The starting design is an antibody Fv set against an HTH gntR-type domain-containing protein from Actinomycetes. All structures and binding changes here come from a computational model, not from measurement.

Target: MTDRSQIPEFDPQGPQLVYVALADHIAARIAAGQLAPGARLPAERDLAEEYGVAYLTVRRAARVLRERGLILTVHGKGTFVVDPLPTDEDQQRV

Starting design: VH: QVQLVQSGGEVKKPGASVKVSCKASGYTFTRHFISWVRQAPGQGLEWMGWIYPRLGVANYEQKFQGRVTMTTDTSTGTAYMELRSLTSDDTAVYYCARQRAEIINGSAQYYLDVWGQGTTVTVSS VL: DIQLTQSPDSLAVSLGERATINCKSSQSFLSESGQKTYVAWYQQKPGQPPKLLIYWNDELASGVPDRFSGSGSGTDFTLTISSLQAEDVAVYYCQQSHGLLFTFGGGTKVDIK

Backbone model:
């Protein structure tokens, strides 16, 4: 069972650069299973509205997530959470 | 037991196409990317691209863009790689490999954990 | 794009002695990713497909003898065979992923001296 108290709250007012904070937050949600593998992410505009950040901040965060191999953008179809693992023991490695 | 079994070797003339199959078994086919890697005689490994069966989406190394098509048949658990406009430089062993990914420190790291036996394609006039 | 340079191109090592193979990554990353660099190592014996030896720099794949070890970080990585055996004669490749793209090193041939 994933402990949701382990996911840092997204704080756009903190000392971290806002797009880095957003990318880390979404990465944590993916790792915790809150964003299911293979699921389509909301459009970047909708994410900007959801998190209360500028559209360009979301685009920079998405670039970070793609460079980390956590999301896949398919032109004309959207952006998807990559399903990098079987759902078993390999997700627990540190 | 995870296994990738490839189609047999082929001899082709320049200008022809080749389509290599890779039958997967022993795991959930749609959960893993399949990468294709080739190796010319006496040479190193050359990554050609991957296909992600869950979404039916492929990504190709720039060198092969426009000449290669990767597809899957999820009902049979089979991946295919078609290389068109063959030249003698395409003579190689072609491998499919299961791409495994694991999240470490907030990033997915990708590697090829199970390989097919290879398919020799010879392009000669 | 990432380039992986392996050294040496070949080496000959006496049975029971240590073999050391180096892999160096060039970097053309966007600094914004913050991604820590990891490599995998593959063994390819004559006439066989490659076989995964090591992933995440230093984790041994299932069934790999503990005489194999990996180390390194940043841009410099090492595969070590602590006591070379006859069955270790092969070509060894390092590999890195960046996002969803793959790069292989050029290979290092290991022979018995």
């Amino acid at each position: 069972m994933t402990d949701r108290s382990q996911i840092p709250e997204f704080d756009p007012q903190g000392p971290q650069l806002v797009y880095v904070a957003l990318a880390d937050h979404i990465a944590a949600r993916i790792a915790a299973g809150q964003l299911a593998p293979g699921a389509r992410l909301p459009a970047e505009r909708d994410l900007a509205e959801e998190y209360g950040v500028a559209y360009l901040t979301v685009r920079r965060a998405a670039r970070v997530l793609r460079e980390r191999g956590l999301i896949l953008t398919v032109h004309g179809k959207g952006t998807f959470v990559v399903d990098p693992l079987p759902t078993d023991e390999d997700q627990q490695r540190v | 037991q995870v296994q990738l079994v490839q189609s047999g070797g082929e001899v082709k003339k320049p200008g022809a196409s080749v389509k290599v199959s890779c039958k997967a078994s022993g795991y959930t086919f749609t959960r893993h990317f399949i990468s294709w890697v080739r190796q010319a005689p006496g040479q190193g490994l050359e990554w050609m691209g991957w296909i992600y069966p869950r979404l039916g989406v492929a990504n190709y190394e720039q060198k092969f863009q426009g000449r290669v098509t990767m597809t899957t048949d999820t009902s049979t658990g089979t991946a295919y790689m078609e290389l068109r406009s063959l030249t003698s430089d395409d003579t190689a062993v072609y491998y499919c490999a299961r791409q495994r990914a694991e999240i470490i420190n907030g990033s997915a790291q990708y590697y090829l954990d199970v390989w097919g036996q290879g398919t020799t394609v010879t392009v000669s006039s | 794009d990432i380039q992986l340079t392996q050294s040496p191109d070949s080496l000959a090592v006496s049975l029971g002695e240590r073999a050391t193979i180096n892999c160096k990554s060039s970097q053309s990353f966007l600094s914004e990713s913050g991604q820590k660099t990891y490599v995998a190592w593959y063994q390819q014996k004559p006439g066989q497909p490659p076989k995964l030896l090591i992933y995440w720099n230093d984790e041994l794949a299932s069934g790999v003898p503990d005489r194999f070890s990996g180390s390194g970080s940043g841009t410099d990585f090492t595969l070590t065979i602590s006591s070379l055996q006859a069955e270790d004669v092969a070509v060894y490749y390092c590999q890195q992923s960046h996002g969803l793209l793959f790069t292989f090193g050029g290979g290092t041939k290991v022979d018995i001296k």

Residues are numbered sequentially along each chain, and those without a heavy or light label belong to the target. Heavy CDR-H1, H2 and H3 surround the loop from V82 to P86, while heavy W50, L55 and V57 cover the strand residues L72, F80 and V74. CDR-H3 also hydrogen bonds to R68 and the backbone of G69. The light chain meets a helix, where light E32 forms salt bridges with R60 and R63 and light G99 bonds to the E67 backbone. Each new design is made from, and compared with, the best so far, called the template.

The first design combines heavy W50S in CDR-H2 with heavy I104L in CDR-H3, and ranks about level with the template. Serine gives up the tryptophan's contact with L72, while heavy position 104 has no steady partner either way. Light L100 also covers L72 in the template, which may soften the loss. Neither replacement is kept.

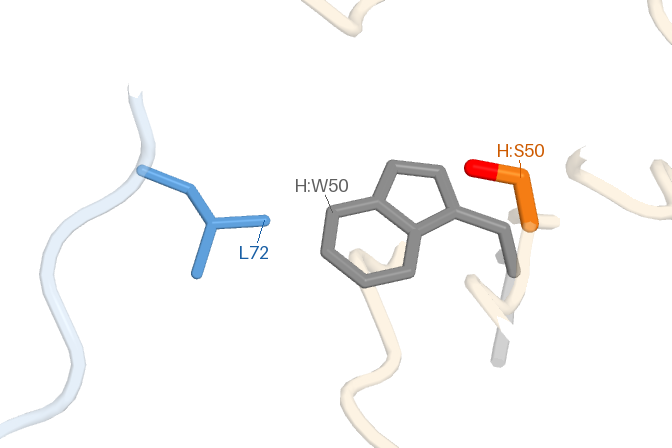
Heavy W50S beside L72, with the old side chain in gray, the new one in orange and the target in blue. Here and below, any dashes link polar atoms that lie close in one sampled model; some don't hold up in repeat predictions, and the text doesn't count them.

Heavy A101Y in CDR-H3 together with light S33R in CDR-L1 gives a poorer predicted binder. The alanine lay against P84, and the serine touched E67 and bonded through its backbone to R68. The new complex cannot be placed reliably, so crowding by either larger side chain is only a possibility.

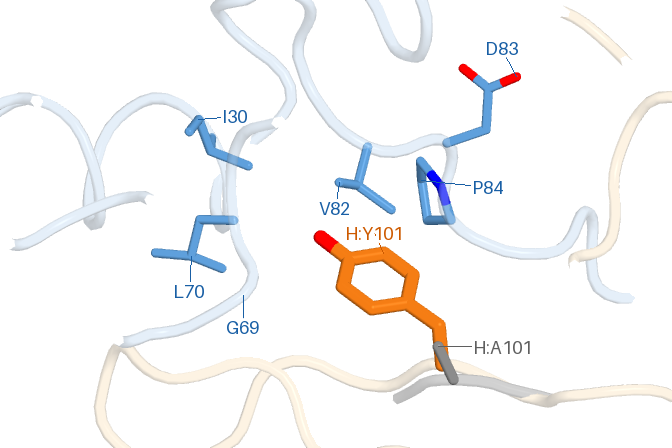
Heavy A101Y among I30, G69, L70, V82, D83 and P84.

Light L30M, in CDR-L1, leaves predicted binding essentially unchanged. Neither hydrophobic side chain makes lasting contact with the target, and the template stays.

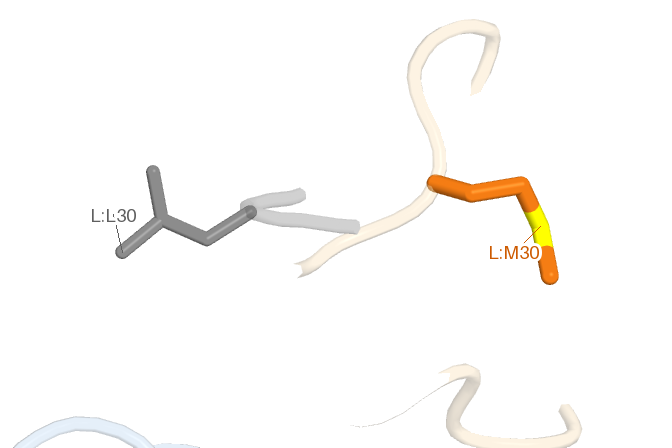
Light L30M, with the old binder laid onto the new pose and no target residue near enough to draw.

With heavy A101S alone, the model predicts neither gain nor loss. Serine keeps the contact with P84 and adds hydrogen bonds to the backbone of D83 and P84. The cost of taking a hydroxyl out of water may cancel their benefit. Alanine is retained.

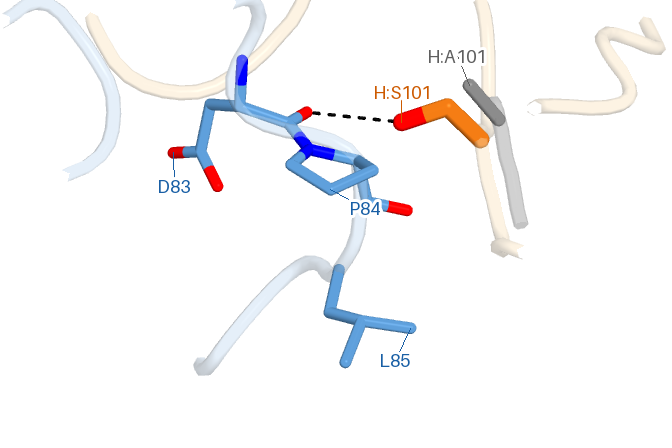
Heavy A101S beside D83, P84 and L85.

Heavy S107D, in CDR-H3, is predicted to destabilize the complex. The serine rests against R68, so an aspartate might seem a natural salt-bridge partner, but no dependable arrangement emerges. A nearby opposite charge does not guarantee a fit.

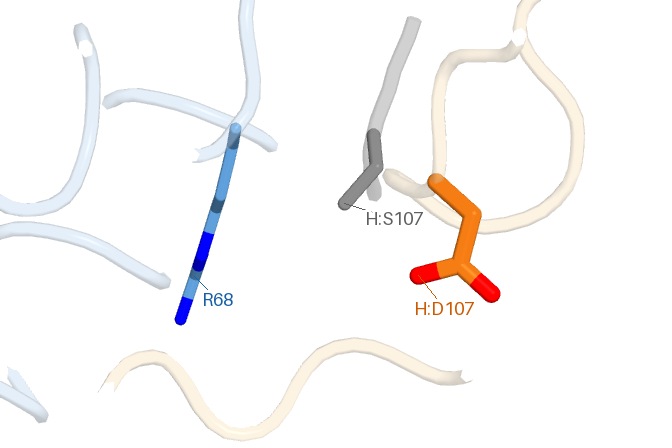
Heavy S107D next to R68.

The CDR-H3 replacement heavy Y110W is predicted to stabilize the complex. Tryptophan preserves the tyrosine's hydrogen bond to the G69 backbone and also lies against V82 and P84. Its indole can donate a hydrogen bond while covering more nonpolar surface, which probably explains the gain. Nearby, heavy G106 acquires a backbone hydrogen bond to R68. This design becomes the template.

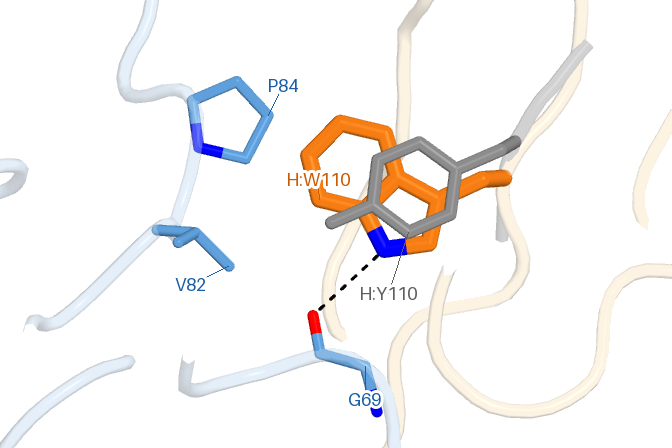
Heavy Y110W with G69, V82 and P84.

Pairing heavy R100N in CDR-H3 with light E59K in CDR-L2 brings a predicted gain. In the template, the arginine reaches Q92 and V94 at the target's C-terminal end, whereas asparagine only grazes P84. Light position 59 has no steady target contact before or after. Heavy H32 loses a hydrogen bond to D90, while heavy A108 settles against G69 and light S33 engages E67 and R68. The benefit may lie in this reseating, but neither replacement can be credited alone. Both are carried forward.

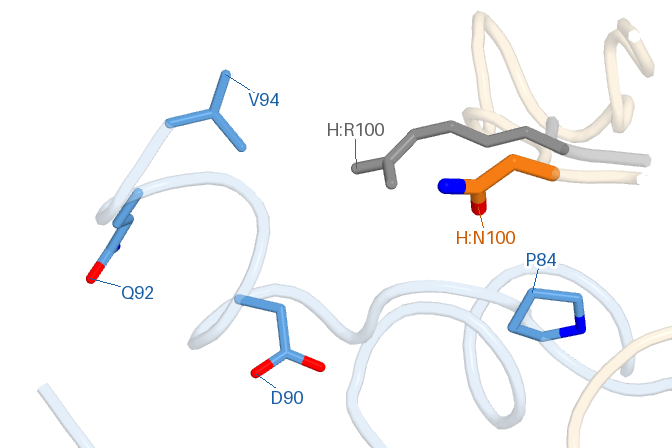
Heavy R100N with P84, D90, Q92 and V94.

A design with heavy Q99L, at the base of CDR-H3, ranks worse. Glutamine brushes P84, leucine makes no steady contact, and heavy F33 loses its hold on V82. The polar side chain may help support the neighbouring loops, and it stays.

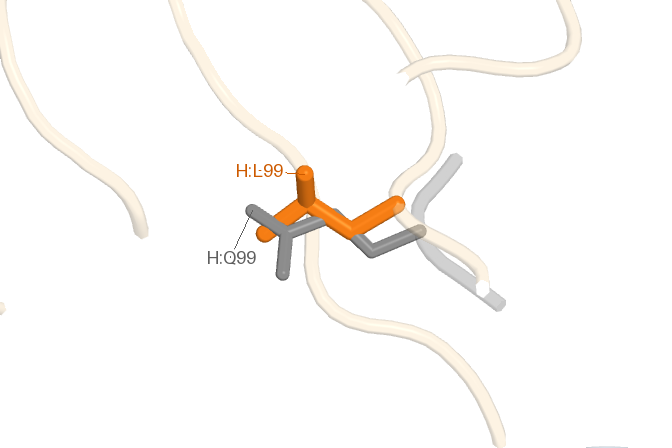
Heavy Q99L, with no target residue close enough to be drawn.

Heavy E102G in CDR-H3 plus light S31P in CDR-L1 produces a predicted loss. The glutamate only skimmed P86, and glycine just as lightly meets P84 and L85. Proline adds a contact with E67 that the serine lacked, and heavy R31 forms a salt bridge with D83. However, heavy W110 loses its bond to G69, and light S33 lets go of E67 and R68, which may outweigh the additions.

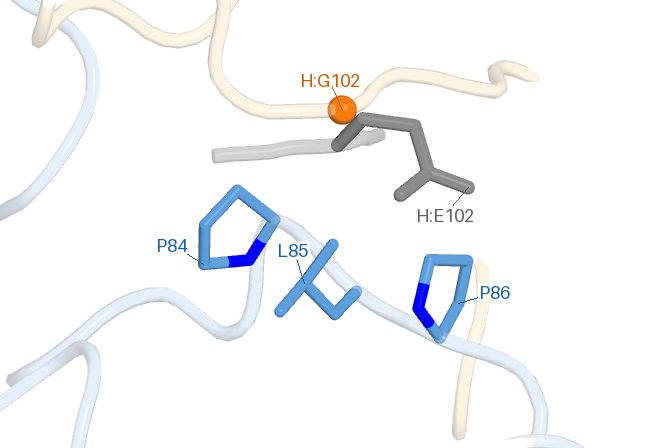
Heavy E102G near P84, L85 and P86.

On its own, heavy E102G gives a much poorer predicted binder. A faint contact with P86 becomes a faint one with P84, but the binder shifts on the target, again breaking the bond from heavy W110 to G69. Glycine may loosen CDR-H3 in this sequence context. The template is unchanged.

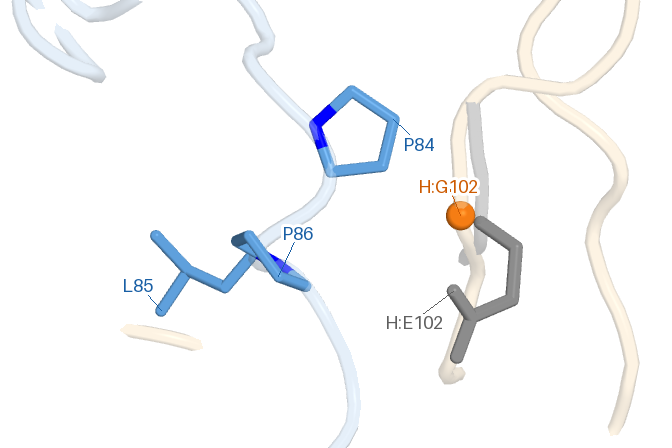
Heavy E102G alone, shown with P84, L85 and P86.

The reversion heavy W110Y, accompanied by light Q35L in CDR-L1, ranks worse. Tyrosine still bonds to G69 but surrenders the tryptophan's contacts from V82 through L85. Leucine lies against R68, where glutamine only brushed E67 and R68. Although two positions change, the result agrees with the earlier preference for tryptophan.

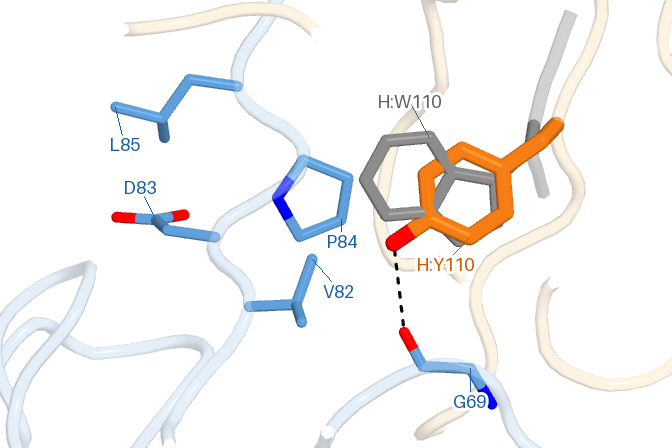
Heavy W110Y with G69, V82, D83, P84 and L85.

Heavy A108S in CDR-H3 and light G99L in CDR-L3 together cause a large predicted loss. Both original residues make backbone-to-backbone hydrogen bonds, the alanine with R68 and the glycine with E67. Serine instead bonds to the E67 backbone, leucine leans on R66 and E67, and both original bonds disappear as the binder moves. Such close main-chain approaches probably leave little room for larger side chains, though either replacement could be responsible.

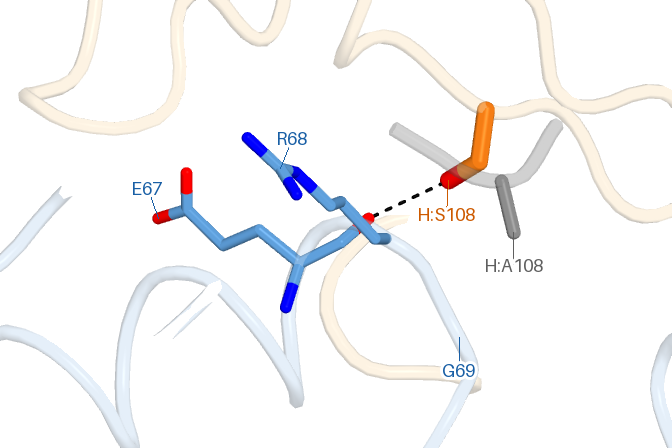
Heavy A108S with E67, R68 and G69, the old binder laid onto the new pose.

Combining heavy E102G with heavy N105R, also in CDR-H3, yields a better predicted binder. Glycine retains a slight contact with P86 and adds one with Q91, while heavy position 105 has no steady partner as either asparagine or arginine. Since the glycine alone fares so poorly, the arginine appears to make the difference in this setting, but the contacts do not show how. The pair enters the template.

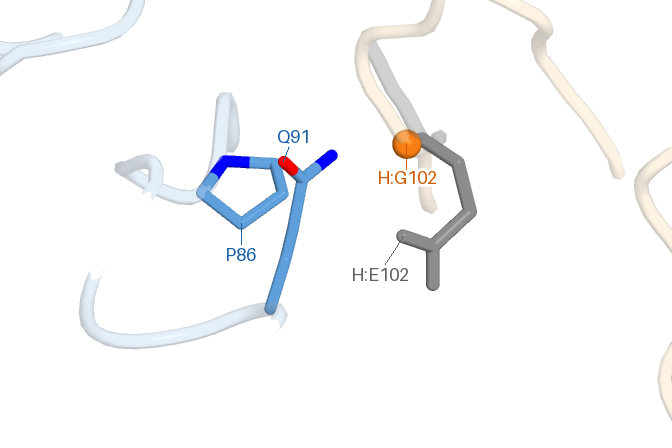
Heavy E102G beside P86 and Q91.

Heavy F33Y in CDR-H1 with heavy I103V in CDR-H3 is predicted to destabilize the complex greatly. Tyrosine keeps the phenylalanine's contact with D83 but loses V82. The isoleucine nestled against A31, L70 and L85 and bonded through its backbone to Q91, whereas the shorter valine merely grazes P86. Lost hydrophobic packing is a plausible cause, although the two effects cannot be separated. Both are discarded.

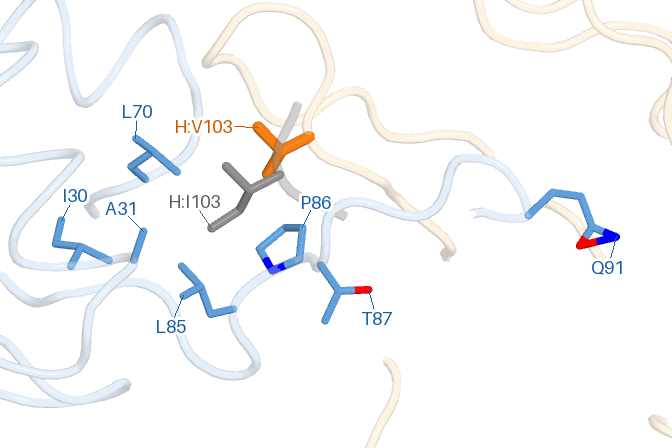
Heavy I103V among I30, A31, L70, L85, P86, T87 and Q91.

With heavy A101G, the design ranks far worse. Alanine lightly touches P84, L85 and P86, and glycine keeps only a trace of L85. The binder shifts, and heavy H32, F33 and Y52 lose contacts with P84, D83 and L72, respectively. Because serine was tolerated in an earlier template, a small side chain here may serve to hold the loop's shape.

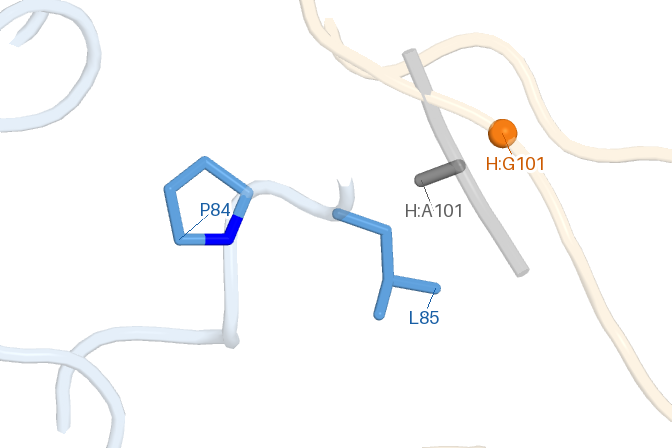
Heavy A101G next to P84 and L85.

The best design overall carries heavy R100N, E102G, N105R and Y110W with light E59K. It ranks far better than the start, and its interface is predicted with confidence.

Final design: VH: QVQLVQSGGEVKKPGASVKVSCKASGYTFTRHFISWVRQAPGQGLEWMGWIYPRLGVANYEQKFQGRVTMTTDTSTGTAYMELRSLTSDDTAVYYCARQNAGIIRGSAQWYLDVWGQGTTVTVSS VL: DIQLTQSPDSLAVSLGERATINCKSSQSFLSESGQKTYVAWYQQKPGQPPKLLIYWNDKLASGVPDRFSGSGSGTDFTLTISSLQAEDVAVYYCQQSHGLLFTFGGGTKVDIK

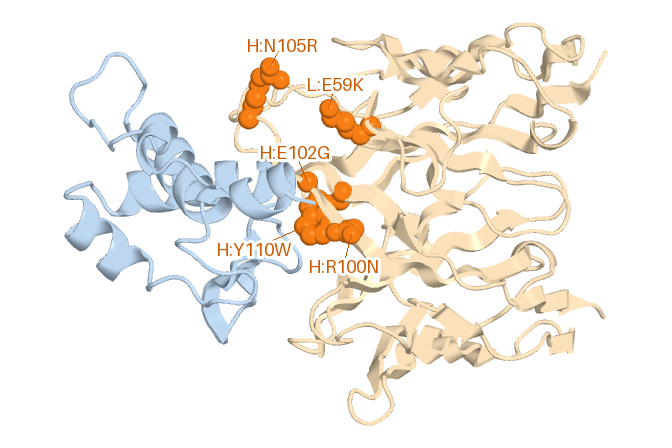
The whole final complex, with the target in pale blue, the binder in pale orange and the side chains that differ from the start as orange spheres.

The predictions favor a binder that covers the loop from V82 to L85 while holding the backbone from E67 to G69. Tryptophan at heavy 110 does both and has the clearest support. Around it, the preferred design places phenylalanine at heavy 33 against V82 and isoleucine at heavy 103 against A31, L70 and L85. Heavy Y52 and R54 give D83 polar partners, light E32 pairs with R63, and hydrophobic residues cover L72, V74 and F80.

Where the chains come closest, the predictions favor small residues: alanine or serine at heavy 101, serine at heavy 107, alanine at heavy 108 and glycine at light 99. They argue against aspartate at heavy 107, leucine at heavy 99, glycine at heavy 101, and glycine at heavy 102 without arginine at heavy 105. Added contacts are best avoided when they come at the expense of the hydrogen bonds to the backbone of E67, R68 and G69.